Mutating an antibody Fv against a DUF1493 family protein

The target was a DUF1493 family protein from Alphaproteobacteria: MKTDFEHWLAAQFGETGPFTLFILLMKIGADDAVPLKSSYAHLIGDDMTWAEMRRLLDSAGTAWDGVAFFVGLGHAGGPLVDETARRRLRDVEADVKADPLTLNRGRFFDREGRHLQIDETAA

The starting Fv, with its heavy and light chains each numbered sequentially, was: VH: EVQLVQSGAEVKKPGASVKVSCKASGYSSNIYIIHWVRQAPGQGLEWIGGINNLFEPAVYRRKFQGRVTMTADTSTSTVYMELSSLRSEDTAVYYCAREHGDYGIQVWGQGTLVTVSS VL: DVQVTQSPSSLSASVGDRVTITCRSSQSLDDDDDNNYRSWYLHKPGKAPQLLIYEVSTRASGVPDRFSGSGSGTDFTLTISSLQPEDFATYYCMQSAGILVTFGQGTKVEIK

Co-folded model of the target and the binder:
Amino acid sequence: MKTDFEHWLAAQFGETGPFTLFILLMKIGADDAVPLKSSYAHLIGDDMTWAEMRRLLDSAGTAWDGVAFFVGLGHAGGPLVDETARRRLRDVEADVKADPLTLNRGRFFDREGRHLQIDETAA
Amino acid sequence: EVQLVQSGAEVKKPGASVKVSCKASGYSSNIYIIHWVRQAPGQGLEWIGGINNLFEPAVYRRKFQGRVTMTADTSTSTVYMELSSLRSEDTAVYYCAREHGDYGIQVWGQGTLVTVSS
Amino acid sequence: DVQVTQSPSSLSASVGDRVTITCRSSQSLDDDDDNNYRSWYLHKPGKAPQLLIYEVSTRASGVPDRFSGSGSGTDFTLTISSLQPEDFATYYCMQSAGILVTFGQGTKVEIK
Repeated sequence: MKTDFEHWLAAQFGETGPFTLFILLMKIGADDAVPLKSSYAHLIGDDMTWAEMRRLLDSAGTAWDGVAFFVGLGHAGGPLVDETARRRLRDVEADVKADPLTLNRGRFFDREGRHLQIDETAA
Repeated sequence: EVQLVQSGAEVKKPGASVKVSCKASGYSSNIYIIHWVRQAPGQGLEWIGGINNLFEPAVYRRKFQGRVTMTADTSTSTVYMELSSLRSEDTAVYYCAREHGDYGIQVWGQGTLVTVSS
Repeated sequence: DVQVTQSPSSLSASVGDRVTITCRSSQSLDDDDDNNYRSWYLHKPGKAPQLLIYEVSTRASGVPDRFSGSGSGTDFTLTISSLQPEDFATYYCMQSAGILVTFGQGTKVEIK
């Protein structure tokens, strides 16, 4: 059975084709969510399973509670060039650090690949 | 279909270095975990180290720390393992291998024979 | 480093025999570390290793049901319920913790 992540990936790829995925590992506290590590990847297909993604995230060596994904596209479509992707990653990380509600502009998943949403009223 | 194709056999003298390449094809992303494993004649499988090109640099078995470097070139989908200060006991077939989800190490390269002799 | 001791180092068996191979890890896998995995590989000369069992007891795709795995604590076991001619090979256990991997020394299963 497909997870929420896999459903999201298939829909996202169907809409845009290949894209850059910004990846933020998150620690979820009682009243905050804090980035632990970040990176980016280029996806040229839609068949990555949650099991594959989780294994890659777990190999980062940092305990994490959730993961946030954001999409980047070049001007003509497709993945961003690496220089632009690195700049955008820093911007996304800074935005999430400054305001955790930024996570709602992306896709946020728990360790089982289930969709999470940050509650605005808890702030 | 994911495939791993390694560079060809090498003959080296003691004290030299060798760099083995492992080119991946058929995957849907540029992120992966690659392991390097060797088998010396008459010996078992020996893990050398692994690389995750998404977050962290390579992790090496202590025995090889200081003699091995693993790098990735995402523009060519190629991972490299360089082993320095070669000794005769480093003669082995060297494999690269890729993890597939949580299913363990399923995809293996064809192996690269490295012979160290004077 | 985690150490894994595999036994026996070799055995002779006939087609139809039940074969049991055991590995012991210096670190217990009942630990709450999510990244501890145990698996079994088959290796024949001139071929790359083949995954048989992962996560202690789950058969890889295409692996016959005569292969089974079990274990807890420091010990894990591969059992071949009825040995077939194609099963004469060297078998390796493996334990991983994060990216770090340790193979057992191997068990050569030979025809009697």

All structures and outcomes below were computed by a prediction model, and none was confirmed by experiment.

The first mutant, heavy I33->L + heavy F55->Y, was predicted to bind more weakly than the starting design, which remained the baseline. In CDR-H2, heavy F55 had nestled among target L25, K37, S38, S39, L57 and A60, whereas tyrosine kept only S39 and A60. In CDR-H1, leucine retained the isoleucine's contact with target R55 but lost L56. The added hydroxyl may have suited a largely nonpolar site poorly, although either mutation could have been responsible.

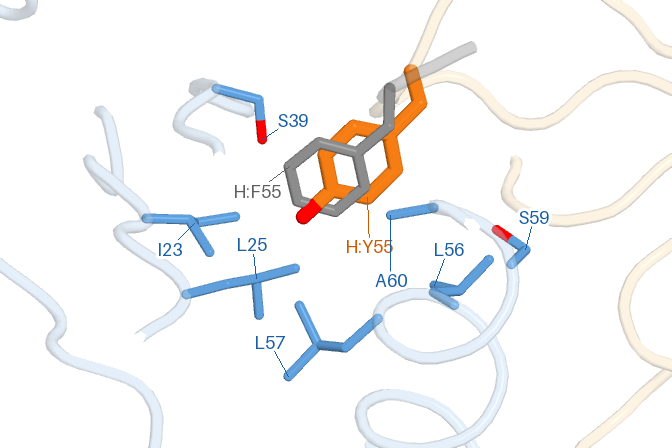
Heavy F55->Y near target L25, S39, L57 and A60, with the old side chain gray, the new one orange and target residues blue. Here and below, any dashes link polar atoms that lie close in one sampled model; the discussion ignores those that don't recur across predictions.

Heavy H100->R + heavy G101->V, in CDR-H3, came out behind in the prediction. Histidine had rested against target E52 and hydrogen-bonded to it, and arginine formed a salt bridge instead. Valine lay against target A51, E52 and R55, which glycine had only grazed, while heavy S28 lost its packing against target G45. These apparent gains in CDR-H3 did not explain the decline.

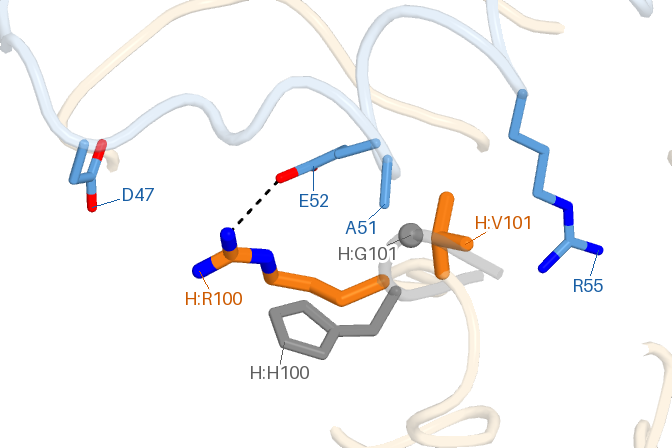
Heavy H100->R + heavy G101->V beside target D47, A51, E52 and R55.

Predicted affinity decreased with heavy S28->H + heavy G101->F. Serine had made backbone-to-backbone hydrogen bonds with target I44 and G45 as well as a bond to D47, and histidine kept only the last. Heavy N30 also lost its backbone pairing with target H42. Phenylalanine reached target E52, but that apparently could not offset the loosening of CDR-H1 from the target's strand and adjoining loop.

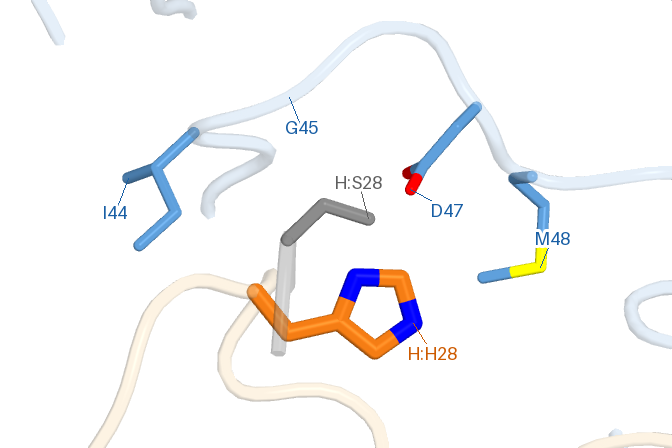
Heavy S28->H with target I44, G45, D47 and M48.

Heavy N30->S + heavy E56->G left predicted binding about the same and was not kept. Serine preserved the asparagine's hydrogen bonds to the backbone of target H42, though not its packing. Glycine gave up the glutamate's salt bridge with target K37 and its contact with A60. That ion pair may have been worth little, as is common where water competes for the charges.

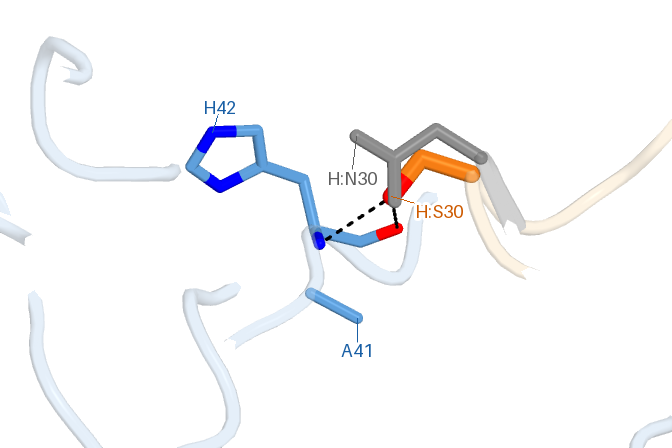
Heavy N30->S next to target A41 and H42.

Heavy S29->F + heavy F55->D was computed to be strongly unfavorable. The mutant could not be placed reliably on the target, so its contacts were unknown. Serine had only skirted target H42, L43, I44 and M48, where a ring may not have fitted. Aspartate replaced a well-packed aromatic group with a charge that would be costly to bury beside target L25 and L57.

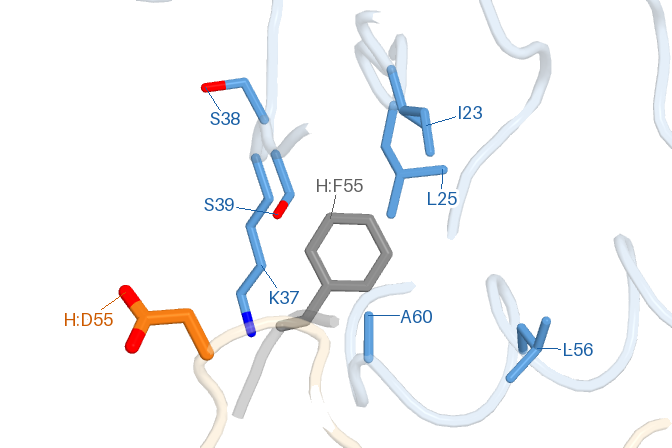
Heavy F55->D, laid onto the baseline pose, among target I23, L25, K37, S39 and A60.

With heavy E99->Q + light I99->R, predicted affinity decreased sharply, and no dependable binding arrangement emerged. Heavy E99 had formed a salt bridge with target R55, and light I99, in CDR-L3, had leaned on target S59. Removing a negative charge while adding a positive one plausibly made the region inhospitable to the target arginine, but the two effects could not be separated.

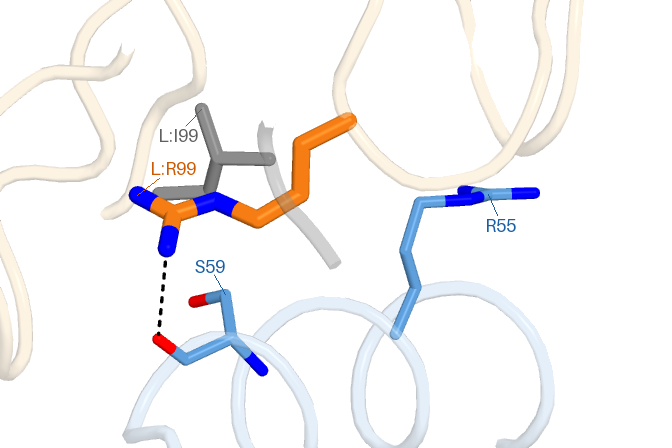
Light I99->R near target R55 and S59.

Light N35->Y, in CDR-L1, made little difference to predicted affinity, and the starting design stayed as the baseline. Asparagine had scarcely reached target R55 and D58, whereas the larger tyrosine settled against D58. Meanwhile, heavy H100 lost its hydrogen bond to target E52, so a gain and a loss may have cancelled.

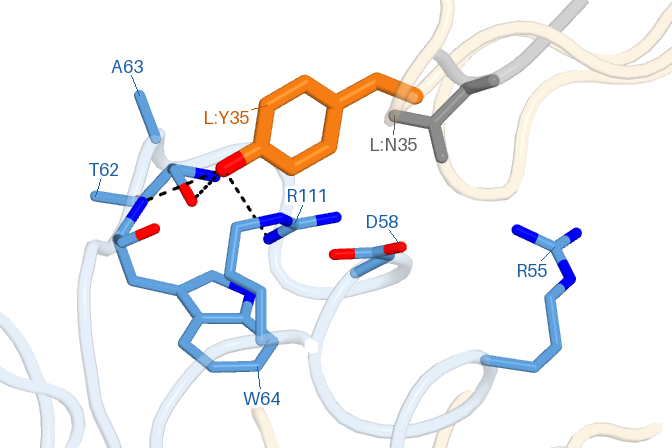
Light N35->Y with target R55, D58, W64 and R111.

Heavy L54->N + heavy F55->D was predicted to diminish binding greatly. Heavy L54 had contacted target I23 and S39, with a hydrogen bond from its backbone to S39, next to the broad patch covered by heavy F55. The mutant's placement was too uncertain to give new contacts. Both mutants carrying this aspartate fared very poorly, suggesting that the tip of CDR-H2 needed to be hydrophobic, though neither tested it alone.

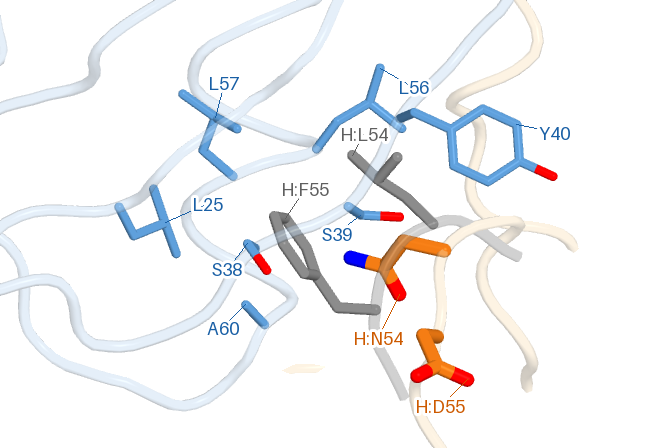
Heavy L54->N + heavy F55->D, laid onto the baseline pose, near target L25, S39, L56 and L57.

Heavy D102->P was predicted to boost binding and gave a new baseline. Aspartate had hardly met target A51, while proline fitted against it. Elsewhere, heavy E99 gained packing against target R55, as did light N35 against target R55 and D58. Proline may have stiffened CDR-H3 in a shape suited to the target helix, and removing a negative charge near target E52 may also have helped.

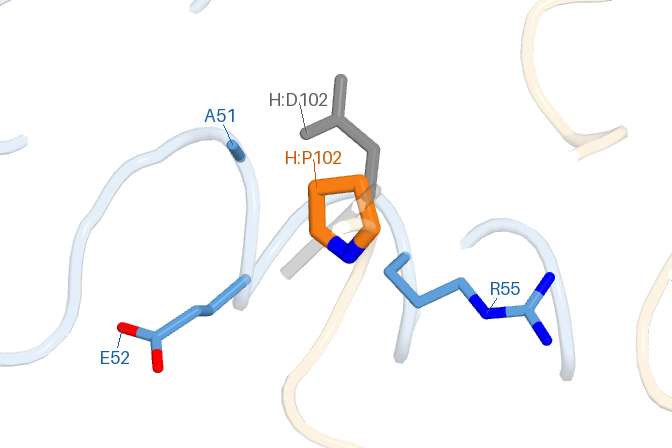
Heavy D102->P beside target A51, E52 and R55.

Heavy I31->L + light N35->Y came out far behind this baseline in the prediction. Leucine kept the isoleucine's contacts with target A41, M48 and L56 and added L43, but neighboring heavy N30 lost its backbone pairing with target H42. Tyrosine surrendered the hydrogen bond and packing that light N35 now made with target R55, and only brushed D58. Since tyrosine had been tolerated earlier, displacement of CDR-H1 by leucine was a reasonable suspicion, although both mutations could have contributed.

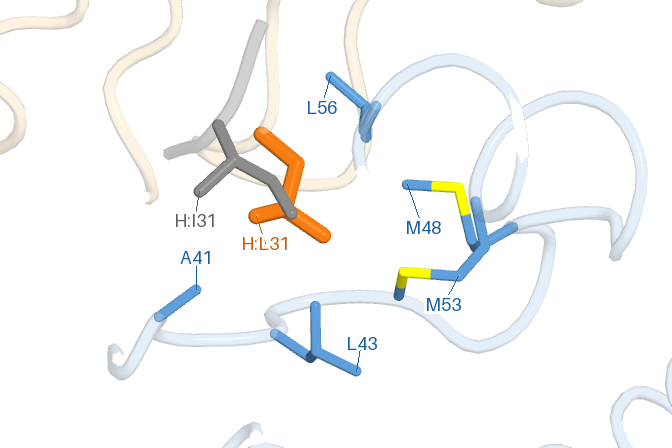
Heavy I31->L among target A41, L43, M48, M53 and L56.

The mutant heavy P57->T + light N35->Y was predicted to bind more tightly, and both mutations were carried forward. In CDR-H2, proline had rested on target A60, whereas threonine made only glancing contact with K37, S59 and A60. Tyrosine kept the asparagine's packing against target D58 and hydrogen-bonded to R54 in place of R55. Threonine may have relaxed its loop, or tyrosine may have been more useful in this setting; the contacts did not settle which.

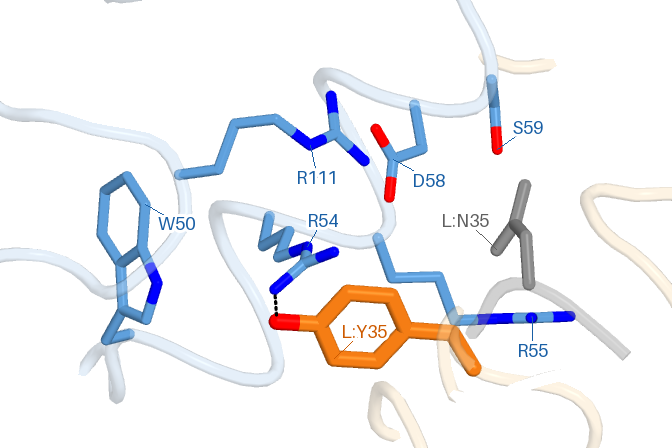
Light N35->Y near target R54, R55, D58 and R111.

Heavy N30->T + heavy G101->V was computed to be roughly neutral and was set aside. Threonine reproduced the asparagine's contacts with target H42, so, like serine before it, it preserved the backbone pairing. Valine added packing against target A51, E52 and R55 and a backbone hydrogen bond to E52. However, heavy E99 and H100 lost packing against the same helix, suggesting that contact had merely been redistributed.

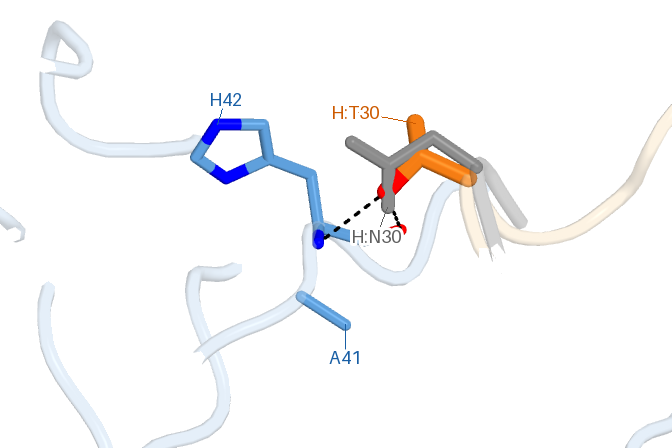
Heavy N30->T next to target A41 and H42.

Predicted affinity increased with heavy I31->A + heavy E99->D, which became the baseline. Alanine only grazed target A41, M48 and L56, where isoleucine had packed, and aspartate maintained the glutamate's salt bridge and packing with target R55. Heavy Y103 gained contact with target T49, while heavy H100 let go of target E52. Shorter side chains may have let the loops seat more comfortably, although the contacts offered no clear explanation.

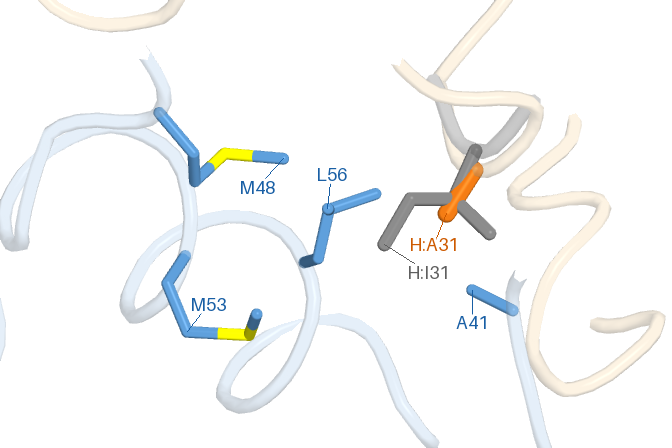
Heavy I31->A among target A41, M48, M53 and L56.

On its own, heavy G101->V left predicted affinity essentially unchanged, so glycine stayed. Glycine had lain at the fringe of target R55, and valine again engaged A51, E52 and R55. In exchange, heavy P102 lost target A51, and heavy Y103 lost target T49 and E52. Valine seemed to take over surface that its neighbors already used. Its neutrality also hinted that heavy H100->R had caused the earlier decline, albeit in a different background.

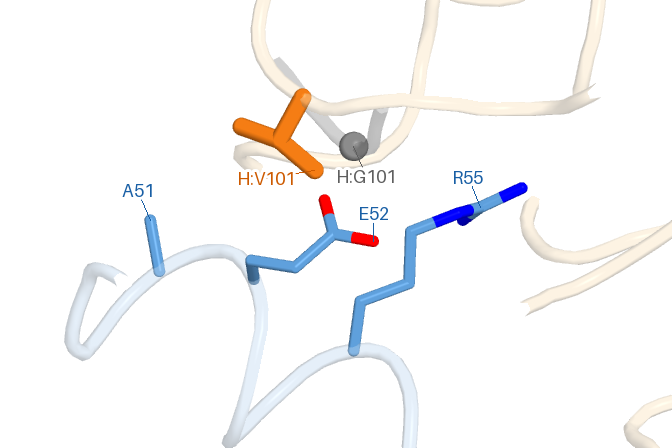
Heavy G101->V beside target A51, E52 and R55.

The reversion heavy D99->E came out about level in the prediction, and aspartate was retained. Both acids lay against target R55 and formed a salt bridge with it, so side-chain length appeared to matter little. This comparison pointed to heavy I31->A as the main source of the gain when the two positions had changed together.

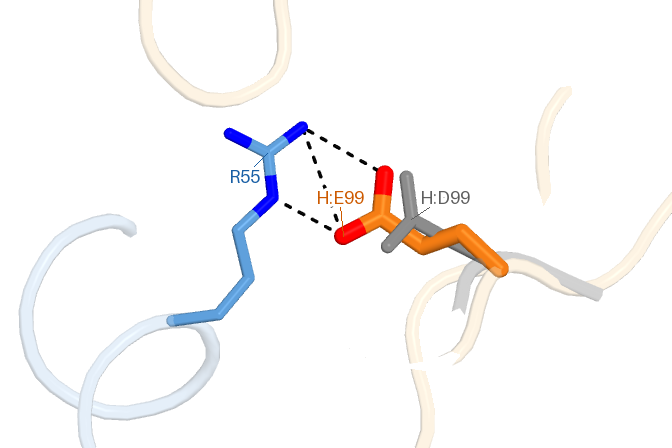
Heavy D99->E with target R55.

Heavy A31->L + heavy G101->V was computed to be unfavorable. Leucine pressed against target A41, L43, M48 and L56, making much more contact than alanine, and valine met target A51, E52 and R55 as before. Yet heavy N30 again lost its backbone pairing with target H42, and heavy P102 lost target A51. Because valine alone had been neutral on this baseline, leucine was the likely cause, perhaps by wedging CDR-H1 away from the strand.

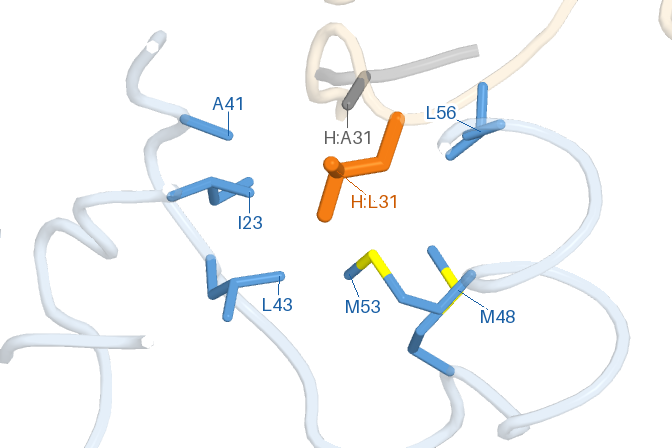
Heavy A31->L among target A41, L43, M48 and L56.

Heavy A31->L + light A97->L was predicted to diminish binding. Light position 97, in CDR-L3, had no consistent contact with the target as either residue. Heavy L31 once more filled the space by target A41, L43, M48 and L56, and this time heavy S28 lost its hydrogen bonds to target I44, G45 and D47. Every mutant with heavy L31 had thus lost backbone pairing in CDR-H1, which probably outweighed the added hydrophobic contact.

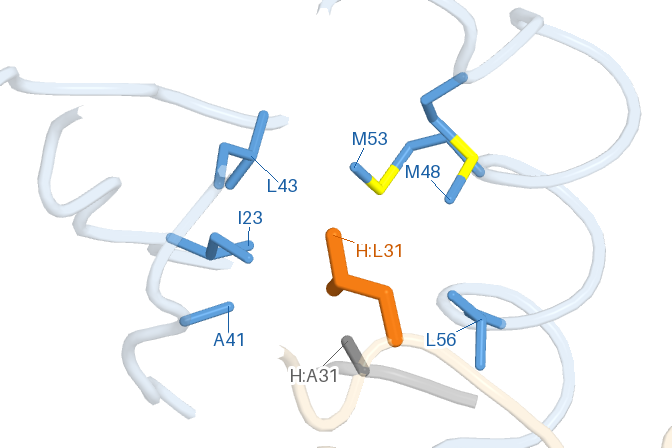
Heavy A31->L with target I23, A41, L43, M48, M53 and L56.

The best design carried heavy I31->A + heavy P57->T + heavy E99->D + heavy D102->P + light N35->Y. It was predicted to bind far more tightly than the start, with a confidently modelled interface.

Its sequence was: VH: EVQLVQSGAEVKKPGASVKVSCKASGYSSNAYIIHWVRQAPGQGLEWIGGINNLFETAVYRRKFQGRVTMTADTSTSTVYMELSSLRSEDTAVYYCARDHGPYGIQVWGQGTLVTVSS VL: DVQVTQSPSSLSASVGDRVTITCRSSQSLDDDDDYNYRSWYLHKPGKAPQLLIYEVSTRASGVPDRFSGSGSGTDFTLTISSLQPEDFATYYCMQSAGILVTFGQGTKVEIK

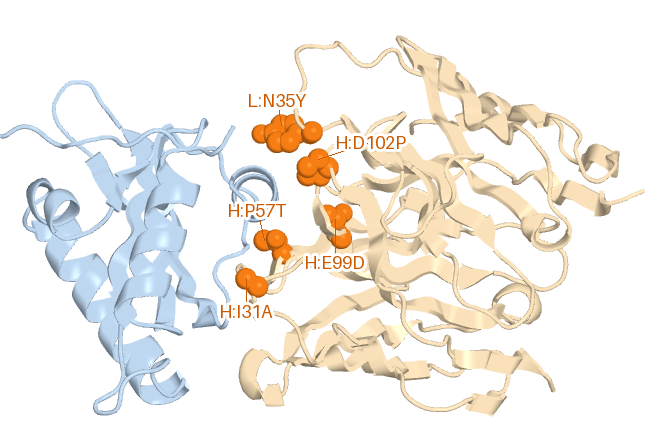
The whole final complex, with the target pale blue, the binder pale orange and side chains that differ from the start as orange spheres.

Taken together, the predictions favored a binder that paired its CDR-H1 backbone with the target, through heavy S28 at target I44 and G45 and heavy N30 at target H42. Serine or threonine also kept the pairing at heavy position 30, and a small alanine was preferred at heavy position 31. They favored hydrophobic side chains nearby, with heavy I33 against target R55 and L56, heavy L54 against target I23 and S39, and heavy F55 among target L25, L57 and A60.

Along the target helix, the predictions favored either acid at heavy position 99 to meet target R55, which light Y37 and the backbone of light G98 also held. Proline suited heavy position 102, against target A51, with heavy Y103 covering target T49 and E52. Heavy T57 and light Y35 were favored as a pair; in the final model, threonine hydrogen-bonded to the backbone of target S59, and tyrosine to target D58 and R111.

The clearest thing to avoid was leucine at heavy position 31. On the evidence of paired mutations, the predictions also disfavored bulky residues at heavy positions 28 and 29, polar replacements at heavy positions 54 and 55, and a shift toward positive charge around target R55. Extra side-chain contact brought no predicted benefit when it displaced neighboring residues or cost backbone hydrogen bonds.